# Substitutions in an antibody Fv directed at FliW

The target was the bacterial flagellar assembly factor FliW.

Target sequence: MKIATKYHGDIEIHEKDIVRFEQGIPGFLEEKQFVLLPLEDTPFIILQSVNTPALGFVLIEPFSYFPTYEIDLDDNTLEQLQITGEQDVALYVILTVADPFDDTTANLQAPIVINVHKRLGKQVILTNTNYKTKHRLFPEKVAK

Starting Fv, numbered sequentially along its heavy (H:) and light (L:) chains: VH: QITLKESGPTLVKPTQTLTLTCTVSGFSLTKRGVHWIRQPPGKALEWLGVILIPRLIIYNAAFMSRLTITKDNSKNQVVLTMNNMDPVDTATYYCARFEYKKRAFAYWGQGTLVTVSS VL: DIQMTQSPSSLSASVGDRVTITCKASQDISTMLAWYQQKPGKAPKLLIYDASTRLTGVPDRFSGSGYGTDFTFTISSLQPEDIATYFCQQHFLMLITFGQGTKLEIK

Computed backbone of the complex, before any changes:
């Protein structure tokens, strides 16, 4: 099928590549179909709405940039996403891209969790952590 | 074969705007970014920025007030525009492609020397 | 941003000598560091990426090591054709910084 996108122009996708967000994403509850579109030669992946061309979230895999980042998924999330083991799980965080880029932040409190085999996704709000919605990717310059 | 080539003026007067074009072949600009890097004579390389896609452009903060990077995917061209040139901006300007698996620039243009002088 | 401090700024050595150049990063960059050779009037040439991996076709006298903040580039037996400027480059989430360079001359 052919879709219009925020960053990739008009592209062809296969229906099997669609990730279903049965509960939408907070702030976008009517958006239930997304596709992951990598930007080659970058760490960035776009979570692109199938139905709304102007809606695309910039994602990264957080572990390369926050090595101690980890989450526990509650039983409700595991059931909703049909997750049976770690091999099912892809984990991403949404960036708020700033100008200058040095001020860009990651939402570590609300990761995007995807079952890669079942093609189900959810934005999970973490409640028992010290993670923040606006965690800097680049530390502020520190005087020697 | 991947190639990049810079073109544009070699002499610019102070306060003028520099426009350089990078023409690429062997890869698609729709999915890949092209970086601009300059080197003042006898000095270190300075990274200027990258256009990844039209709405995702990353600039070096030291230059961002004067820089615009655009691309035209149909022409295989990336354009650098730098306002208010000064003699300290005299440098060889390169375009280059970053290879993320190597986290390095494996493909460089030849570079073009731009002299800023009255 | 991440600052790279490279030393020495220049170096003079004889053919056959072992040459060592260092880069220090202002924060932990893991192995996200590359080394380049640049001859006068030419674009830089990538030699080593990921701190220690030689690019295919690069002679084995060139090597790199390091992790975190301290990185070393070595030429085990200097050859006449190795006259060039050498510099490191870090990459952290698309913000790129280069070392100041080391100008290498043969005595």
């Amino acid at each position: 099928m052919k879709i219009a996108t925020k960053y990739h122009g008009d592209i062809e996708i296969h229906e099997k590549d669609i990730v279903r967000f049965e509960q939408g994403i907070p702030g976008f509850l009517e958006e239930k179909q997304f596709v992951l579109l990598p930007l080659e030669d970058t760490p960035f992946i776009i979570l692109q709405s199938v139905n709304t061309p102007a809606l695309g979230f910039v994602l990264i895999e957080p572990f390369s940039y926050f090595p101690t980042y980890e989450i526990d998924l509650d039983d409700n999330t595991l059931e909703q996403l049909q997750i049976t083991g770690e091999q099912d799980v892809a984990l991403y965080v949404i960036l708020t891209v700033a100008d200058p880029f040095d001020d860009t932040t990651a939402n570590l409190q609300a990761p995007i969790v995807i079952n890669v085999h079942k093609r189900l996704g959810k934005q999970v709000i973490l409640t028992n952590t010290n993670y923040k919605t606006k965690h800097r990717l680049f530390p502020e310059k520190v005087a020697k | 074969q991947i190639t990049l080539k810079e073109s544009g003026p070699t002499l610019v007067k102070p306060t003028q705007t520099l426009t350089l074009t990078c023409t690429v072949s062997g890869f698609s600009l729709t999915k890949r970014g092209v970086h601009w890097i300059r080197q003042p004579p006898g000095k270190a390389l300075e990274w200027l920025g990258v256009i990844l896609i039209p709405r995702l452009i990353i600039y070096n903060a030291a230059f961002m007030s004067r820089l615009t990077i655009t691309k035209d995917n149909s022409k295989n061209q990336v354009v650098l525009t730098m306002n208010n040139m000064d003699p300290v901006d005299t440098a060889t300007y390169y375009c280059a492609r970053f290879e993320y698996k190597k986290r390095a620039f494996a493909y460089w243009g030849q570079g073009t020397l731009v002299t800023v002088s009255s | 941003d991440i600052q790279m401090t490279q030393s020495p700024s220049s170096l003079s050595a004889s053919v056959g000598d072992r040459v060592t150049i260092t880069c220090k990063a202002s924060q932990d960059i893991s192995t996200m560091l590359a080394w380049y050779q640049q001859k006068p009037g030419k674009a830089p040439k990538l030699l080593i990426y990921d701190a220690s991996t030689r690019l295919t076709g690069v002679p084995d006298r060139f090597s790199g090591s390091g992790y975190g903040t301290d990185f070393t580039f070595t030429i085990s037996s200097l050859q006449p054709e190795d006259i060039a400027t050498y510099f490191c480059q870090q990459h952290f989430l698309m913000l790129i910084t280069f070392g100041q360079g080391t100008k290498l001359e043969i005595k």

All structures and outcomes described here came from computational prediction, and none was measured.

## Aspartate in place of H:Lys101

The mutant with aspartate in place of H:Lys101 was predicted to underperform the starting Fv, which served as the template until a better design replaced it. The lysine, in CDR-H3, had no steady contact with FliW, and the mutant could not be placed reliably on the target. Charge reversal may have been unfavorable near an acidic surface, but no direct contact explained the result.

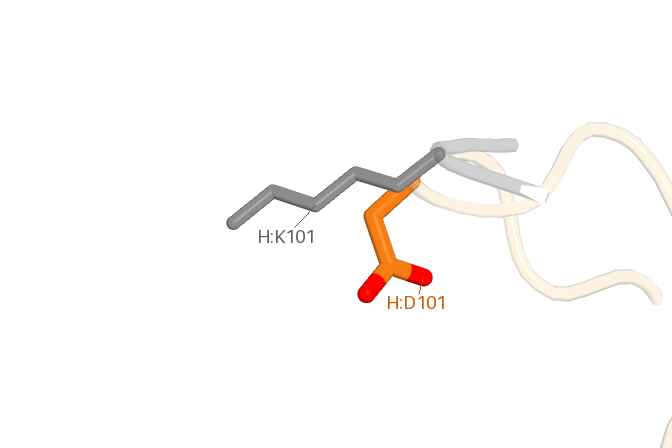
Aspartate in place of H:Lys101, with the old side chain gray and the new one orange; FliW residues, blue in close-ups, are too distant to appear here. Throughout, dashed lines are the polar contacts of just the one model drawn; a bond that most other predictions lack is treated as absent in the text.

## Tyrosine in place of L:Gln27

Were the Fv to take on tyrosine in place of L:Gln27, the prediction indicated, binding would hardly change. Both side chains rested against FliW Pro139 from CDR-L1. The aromatic ring found no additional partner, and glutamine was retained.

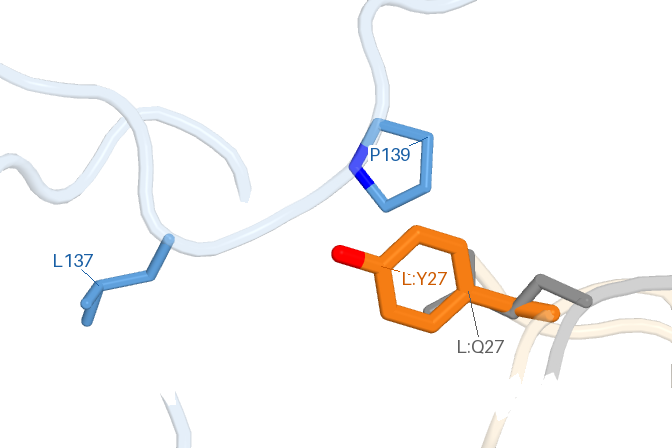
Tyrosine in place of L:Gln27, beside FliW Leu137 and Pro139.

## Leucine in place of H:Arg97

Leucine in place of H:Arg97 was expected to leave the Fv less able to bind. In the template, this CDR-H3 arginine formed a salt bridge with FliW Asp41. Leucine had no charge to offer the carboxylate, which may explain why the mutant lacked a well-defined binding mode. Arginine was kept.

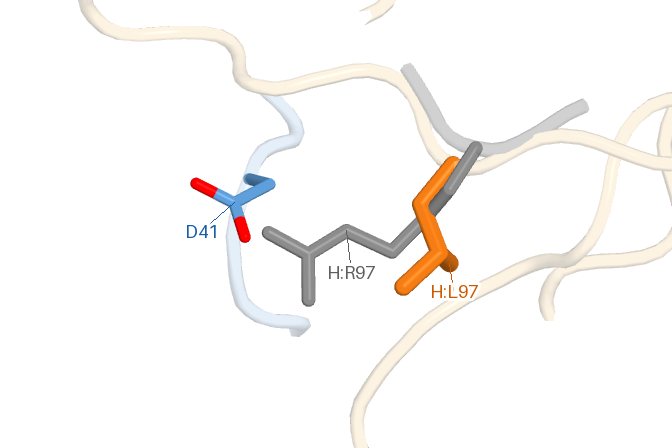
Leucine in place of H:Arg97, shown with FliW Asp41.

## Methionine in place of H:Ile58

Carrying methionine in place of H:Ile58, the Fv was impaired in predicted binding relative to the template. The isoleucine, in CDR-H2, lay against FliW Phe44 and Phe101, whereas the mutant's position on the target was uncertain. Since both side chains were nonpolar, the two rings probably favored a compact, branched partner over a flexible one. Isoleucine stayed.

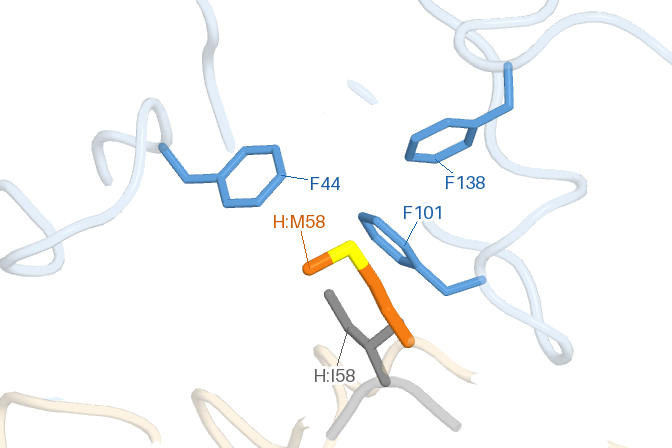
Methionine in place of H:Ile58, with FliW Phe44, Phe101 and Phe138.

## Tyrosine in place of L:Leu93

When tyrosine was modeled in place of L:Leu93, the complex was destabilized. This CDR-L3 leucine nestled among FliW loop residues Pro43, Phe44, Leu137 and Phe138 and the helix residue Tyr65. No dependable arrangement emerged for the mutant, which was set aside. A larger ring with a polar hydroxyl may have fitted poorly in these hydrophobic surroundings.

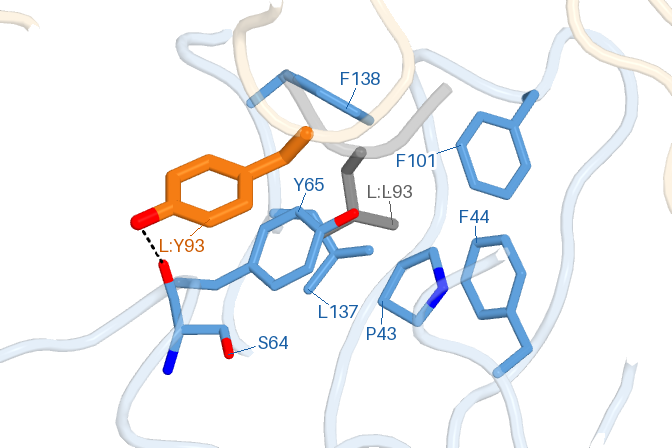
Tyrosine in place of L:Leu93, among FliW residues including Pro43, Phe44, Tyr65, Leu137 and Phe138.

## Methionine in place of L:Leu93

The mutant with methionine in place of L:Leu93 fell short of the template in computed binding. Leucine's contacts with the hydrophobic cluster again gave way to an uncertain complex. Methionine had neither a ring nor a hydroxyl, so the two mutants together suggested a preference for the particular shape of leucine, which was retained.

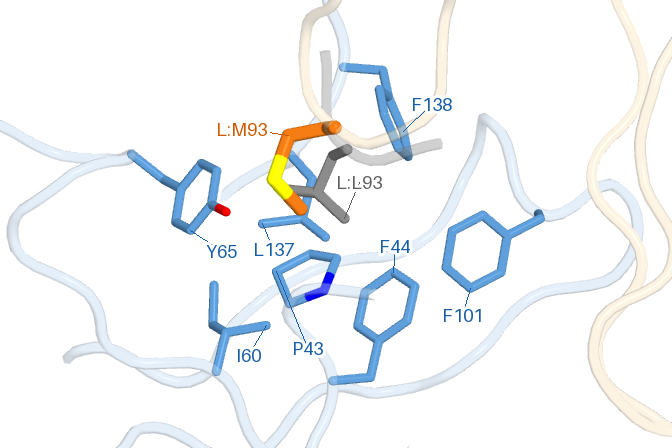
Methionine in place of L:Leu93, among FliW residues including Phe44, Ile60, Tyr65 and Phe138.

## Leucine in place of H:Gly33

Were the Fv to adopt leucine in place of H:Gly33, the predicted result would be a large improvement in binding. The CDR-H1 glycine had made no consistent contact, and leucine only grazed FliW Glu40, Asp41 and Thr42. Elsewhere, framework residue H:Ala61 came to rest on FliW Pro100, H:Lys31 lost its contact with Glu40, and H:Arg32 gave up its salt bridges to Glu40 and Asp41.

Such light contact hardly accounted for the size of the gain. Replacing a flexible glycine may have steadied the loop or altered the seating of the Fv. This mutant became the template.

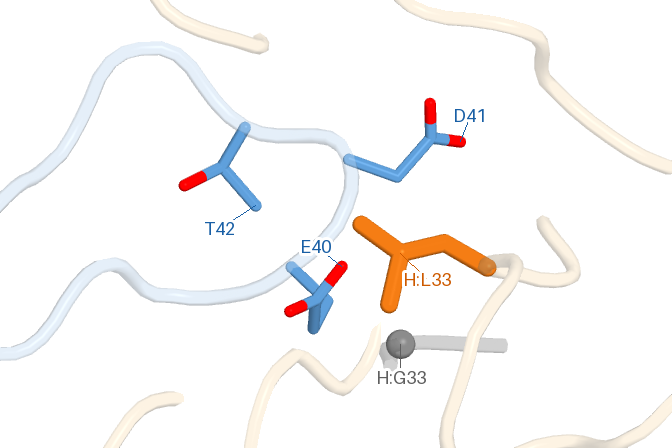
Leucine in place of H:Gly33, next to FliW Glu40, Asp41 and Thr42.

## Leucine in place of L:Met94

Leucine in place of L:Met94 was predicted to leave the Fv far less able to bind than the new template. The methionine, in CDR-L3, ran along FliW Thr42, Pro43 and Phe44; leucine kept the flanking contacts but missed Pro43. L:Phe92 gained a contact with FliW Leu137, while H:Ala61 parted from Pro100. The longer, unbranched methionine seemed better able to follow this loop, and it was kept.

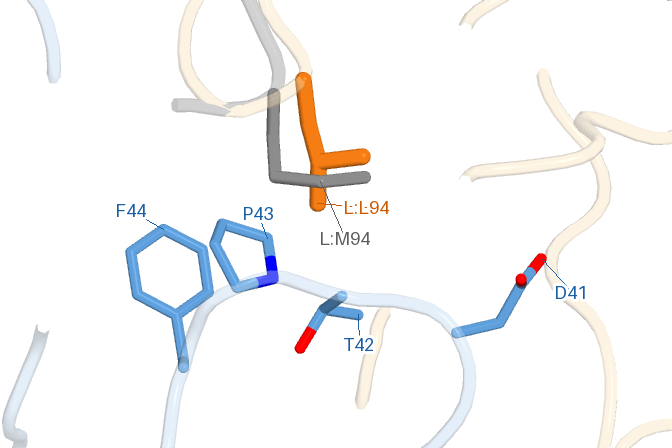
Leucine in place of L:Met94, alongside FliW Asp41, Thr42, Pro43 and Phe44.

## Tyrosine in place of H:Arg32

Carrying tyrosine in place of H:Arg32, the Fv was essentially unchanged in modeled binding. Either residue merely brushed FliW Asp41 from CDR-H1, although the mutant added a contact between L:Ile2 and FliW Phe138. The arginine's salt bridges were already absent from the template, which probably made its charge dispensable. The substitution was not carried forward.

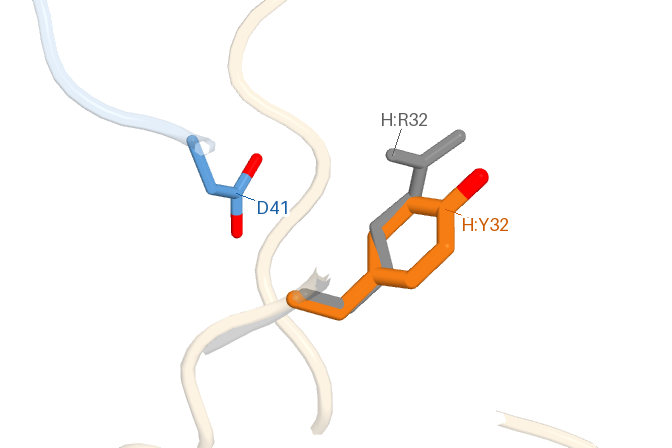
Tyrosine in place of H:Arg32, shown with FliW Asp41.

## Aspartate in place of L:Met94

When aspartate was modeled in place of L:Met94, the complex was greatly destabilized. Methionine had covered FliW Thr42 through Phe44, but the mutant yielded no trustworthy structure and was dropped. Like leucine, aspartate probably lacked the necessary reach, and it would also have brought a strongly hydrated charge against a largely nonpolar patch.

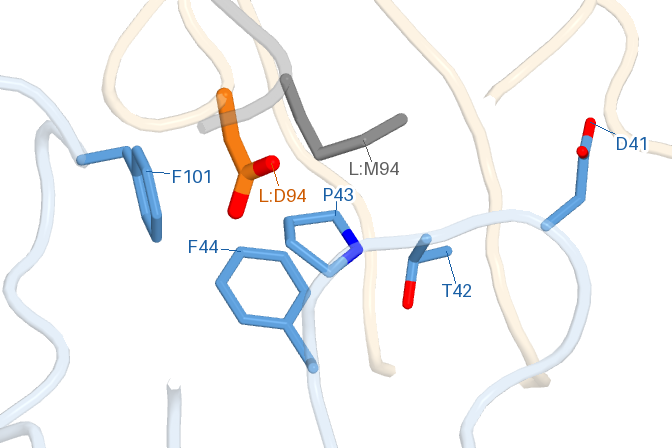
Aspartate in place of L:Met94, superimposed on the template's pose, with FliW Asp41 through Phe44 and Phe101.

## Asparagine in place of L:Leu95

The mutant with asparagine in place of L:Leu95 was computed to underperform the template by a wide margin. The CDR-L3 leucine had pressed against FliW Phe101, Asp102 and Phe138. Asparagine still touched Phe138 and made a hydrogen bond to Asp102, but it lost Phe101. The backbone hydrogen bond from L:Asp1 to FliW Asp102 also disappeared, as did the contact of L:Met94 with Thr42. The new polar bond apparently could not repay these losses, and leucine remained.

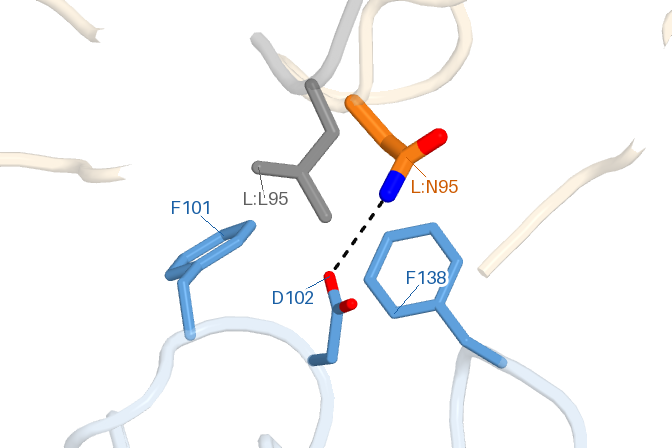
Asparagine in place of L:Leu95, with FliW Phe101, Asp102 and Phe138.

## Threonine in place of H:Ile53

Were the Fv to take on threonine in place of H:Ile53, the expected result would be much stronger binding. The isoleucine, in CDR-H2, had contacted FliW Tyr7 and Leu39. Threonine kept only Tyr7, which nearby H:Leu56 now met as well. The smaller side chain may have let the loop settle more closely around that ring, although the contacts alone did not explain so large an effect. This mutant, which also carried H:Leu33, became the template.

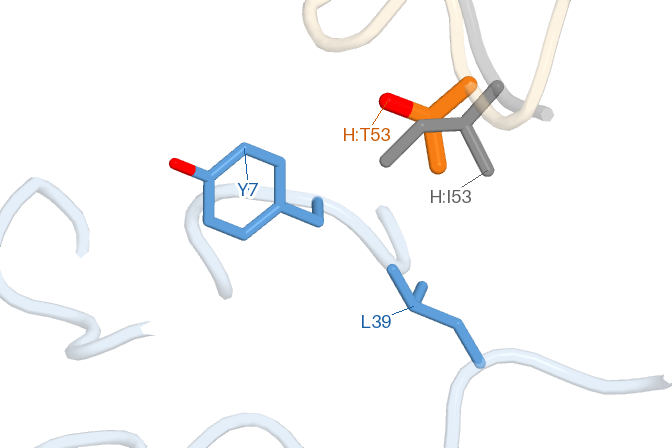
Threonine in place of H:Ile53, beside FliW Tyr7 and Leu39.

## Isoleucine in place of H:Glu99

Isoleucine in place of H:Glu99 was predicted to leave the Fv about as able to bind as the template. Whether acidic or nonpolar, this CDR-H3 residue made only glancing contact with FliW Asp41. In the mutant, L:Gln27 gained a hydrogen bond to the backbone of FliW Leu137, and L:Leu93 picked up contacts with Phe44 and Phe101. These brought no evident advantage, and glutamate was retained.

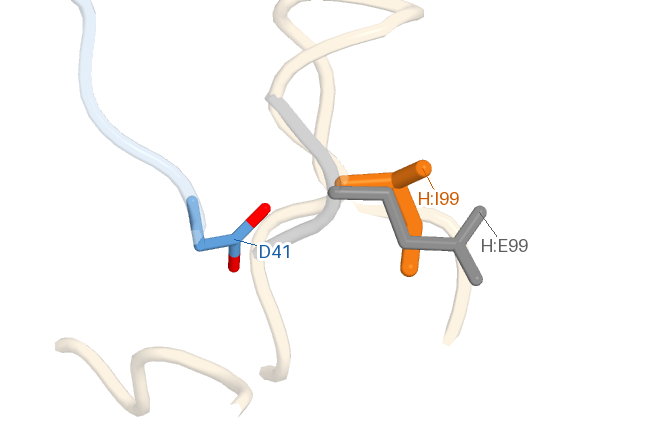
Isoleucine in place of H:Glu99, shown with FliW Asp41.

## Isoleucine in place of H:Leu52

Carrying isoleucine in place of H:Leu52, the Fv was improved in predicted binding over the template. The CDR-H2 leucine had lain against FliW Thr42 and Phe44; isoleucine preserved both contacts and also reached Leu39. In addition, H:Leu56 and L:Leu93 engaged FliW Phe44, and L:Gln27 formed a hydrogen bond to the backbone of Leu137. Moving the side-chain branch closer to the backbone may have recovered the packing on Leu39 relinquished at the neighboring position. The substitution was kept.

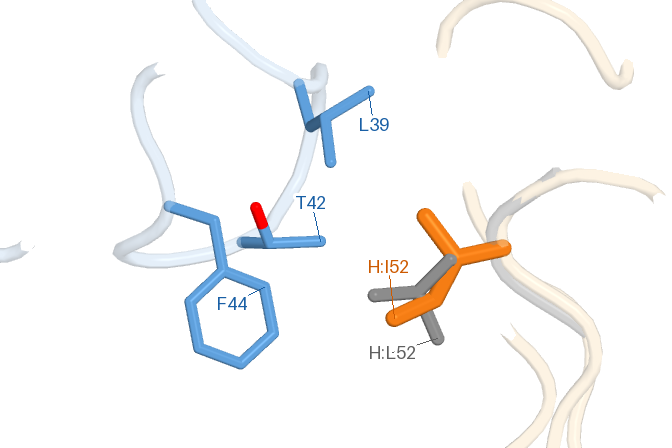
Isoleucine in place of H:Leu52, with FliW Leu39, Thr42 and Phe44.

## The Fv with H:Leu33, H:Ile52 and H:Thr53

The best design of the series combined these heavy-chain substitutions and was predicted to bind far better than the starting Fv, with a confidently modeled interface.

Final sequence: VH: QITLKESGPTLVKPTQTLTLTCTVSGFSLTKRLVHWIRQPPGKALEWLGVIITPRLIIYNAAFMSRLTITKDNSKNQVVLTMNNMDPVDTATYYCARFEYKKRAFAYWGQGTLVTVSS VL: DIQMTQSPSSLSASVGDRVTITCKASQDISTMLAWYQQKPGKAPKLLIYDASTRLTGVPDRFSGSGYGTDFTFTISSLQPEDIATYFCQQHFLMLITFGQGTKLEIK

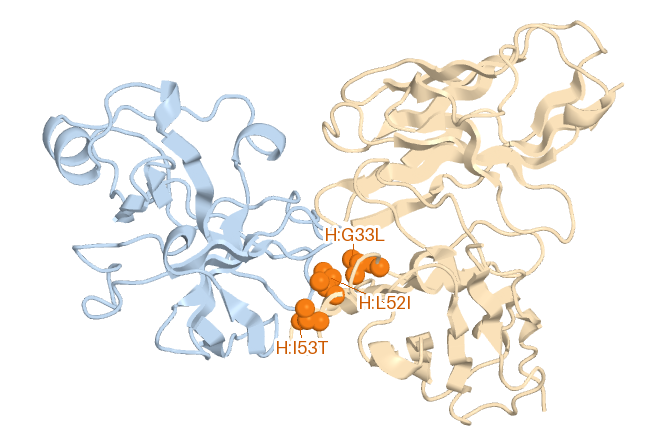
The whole final complex, with FliW pale blue, the Fv pale orange and the side chains that differ from the start as orange spheres.

## What the predictions favored against FliW

The predictions favored nonpolar side chains of specific shape against the surface around FliW Pro43, Phe44, Tyr65, Phe101 and Phe138. L:Leu93, L:Met94, L:Leu95 and H:Ile58 carried this part of the interface, and every replacement tried there lowered predicted binding. Polar or charged substitutes were best avoided in that stretch of CDR-L3, and even the conservative hydrophobic exchanges tested were costly.

In the heavy chain, the preferred residues were leucine rather than glycine at H:33, beta-branched isoleucine at H:52, and the small threonine at H:53 beside FliW Tyr7. Basic H:Arg97 and H:Lys101 appeared worth preserving, although each was tested only in the starting Fv. The peripheral positions L:27, H:32 and H:99 accepted quite different side chains without predicted gain. Overall, the models favored close fit to FliW's loops and did not reward trading that fit for a new hydrogen bond.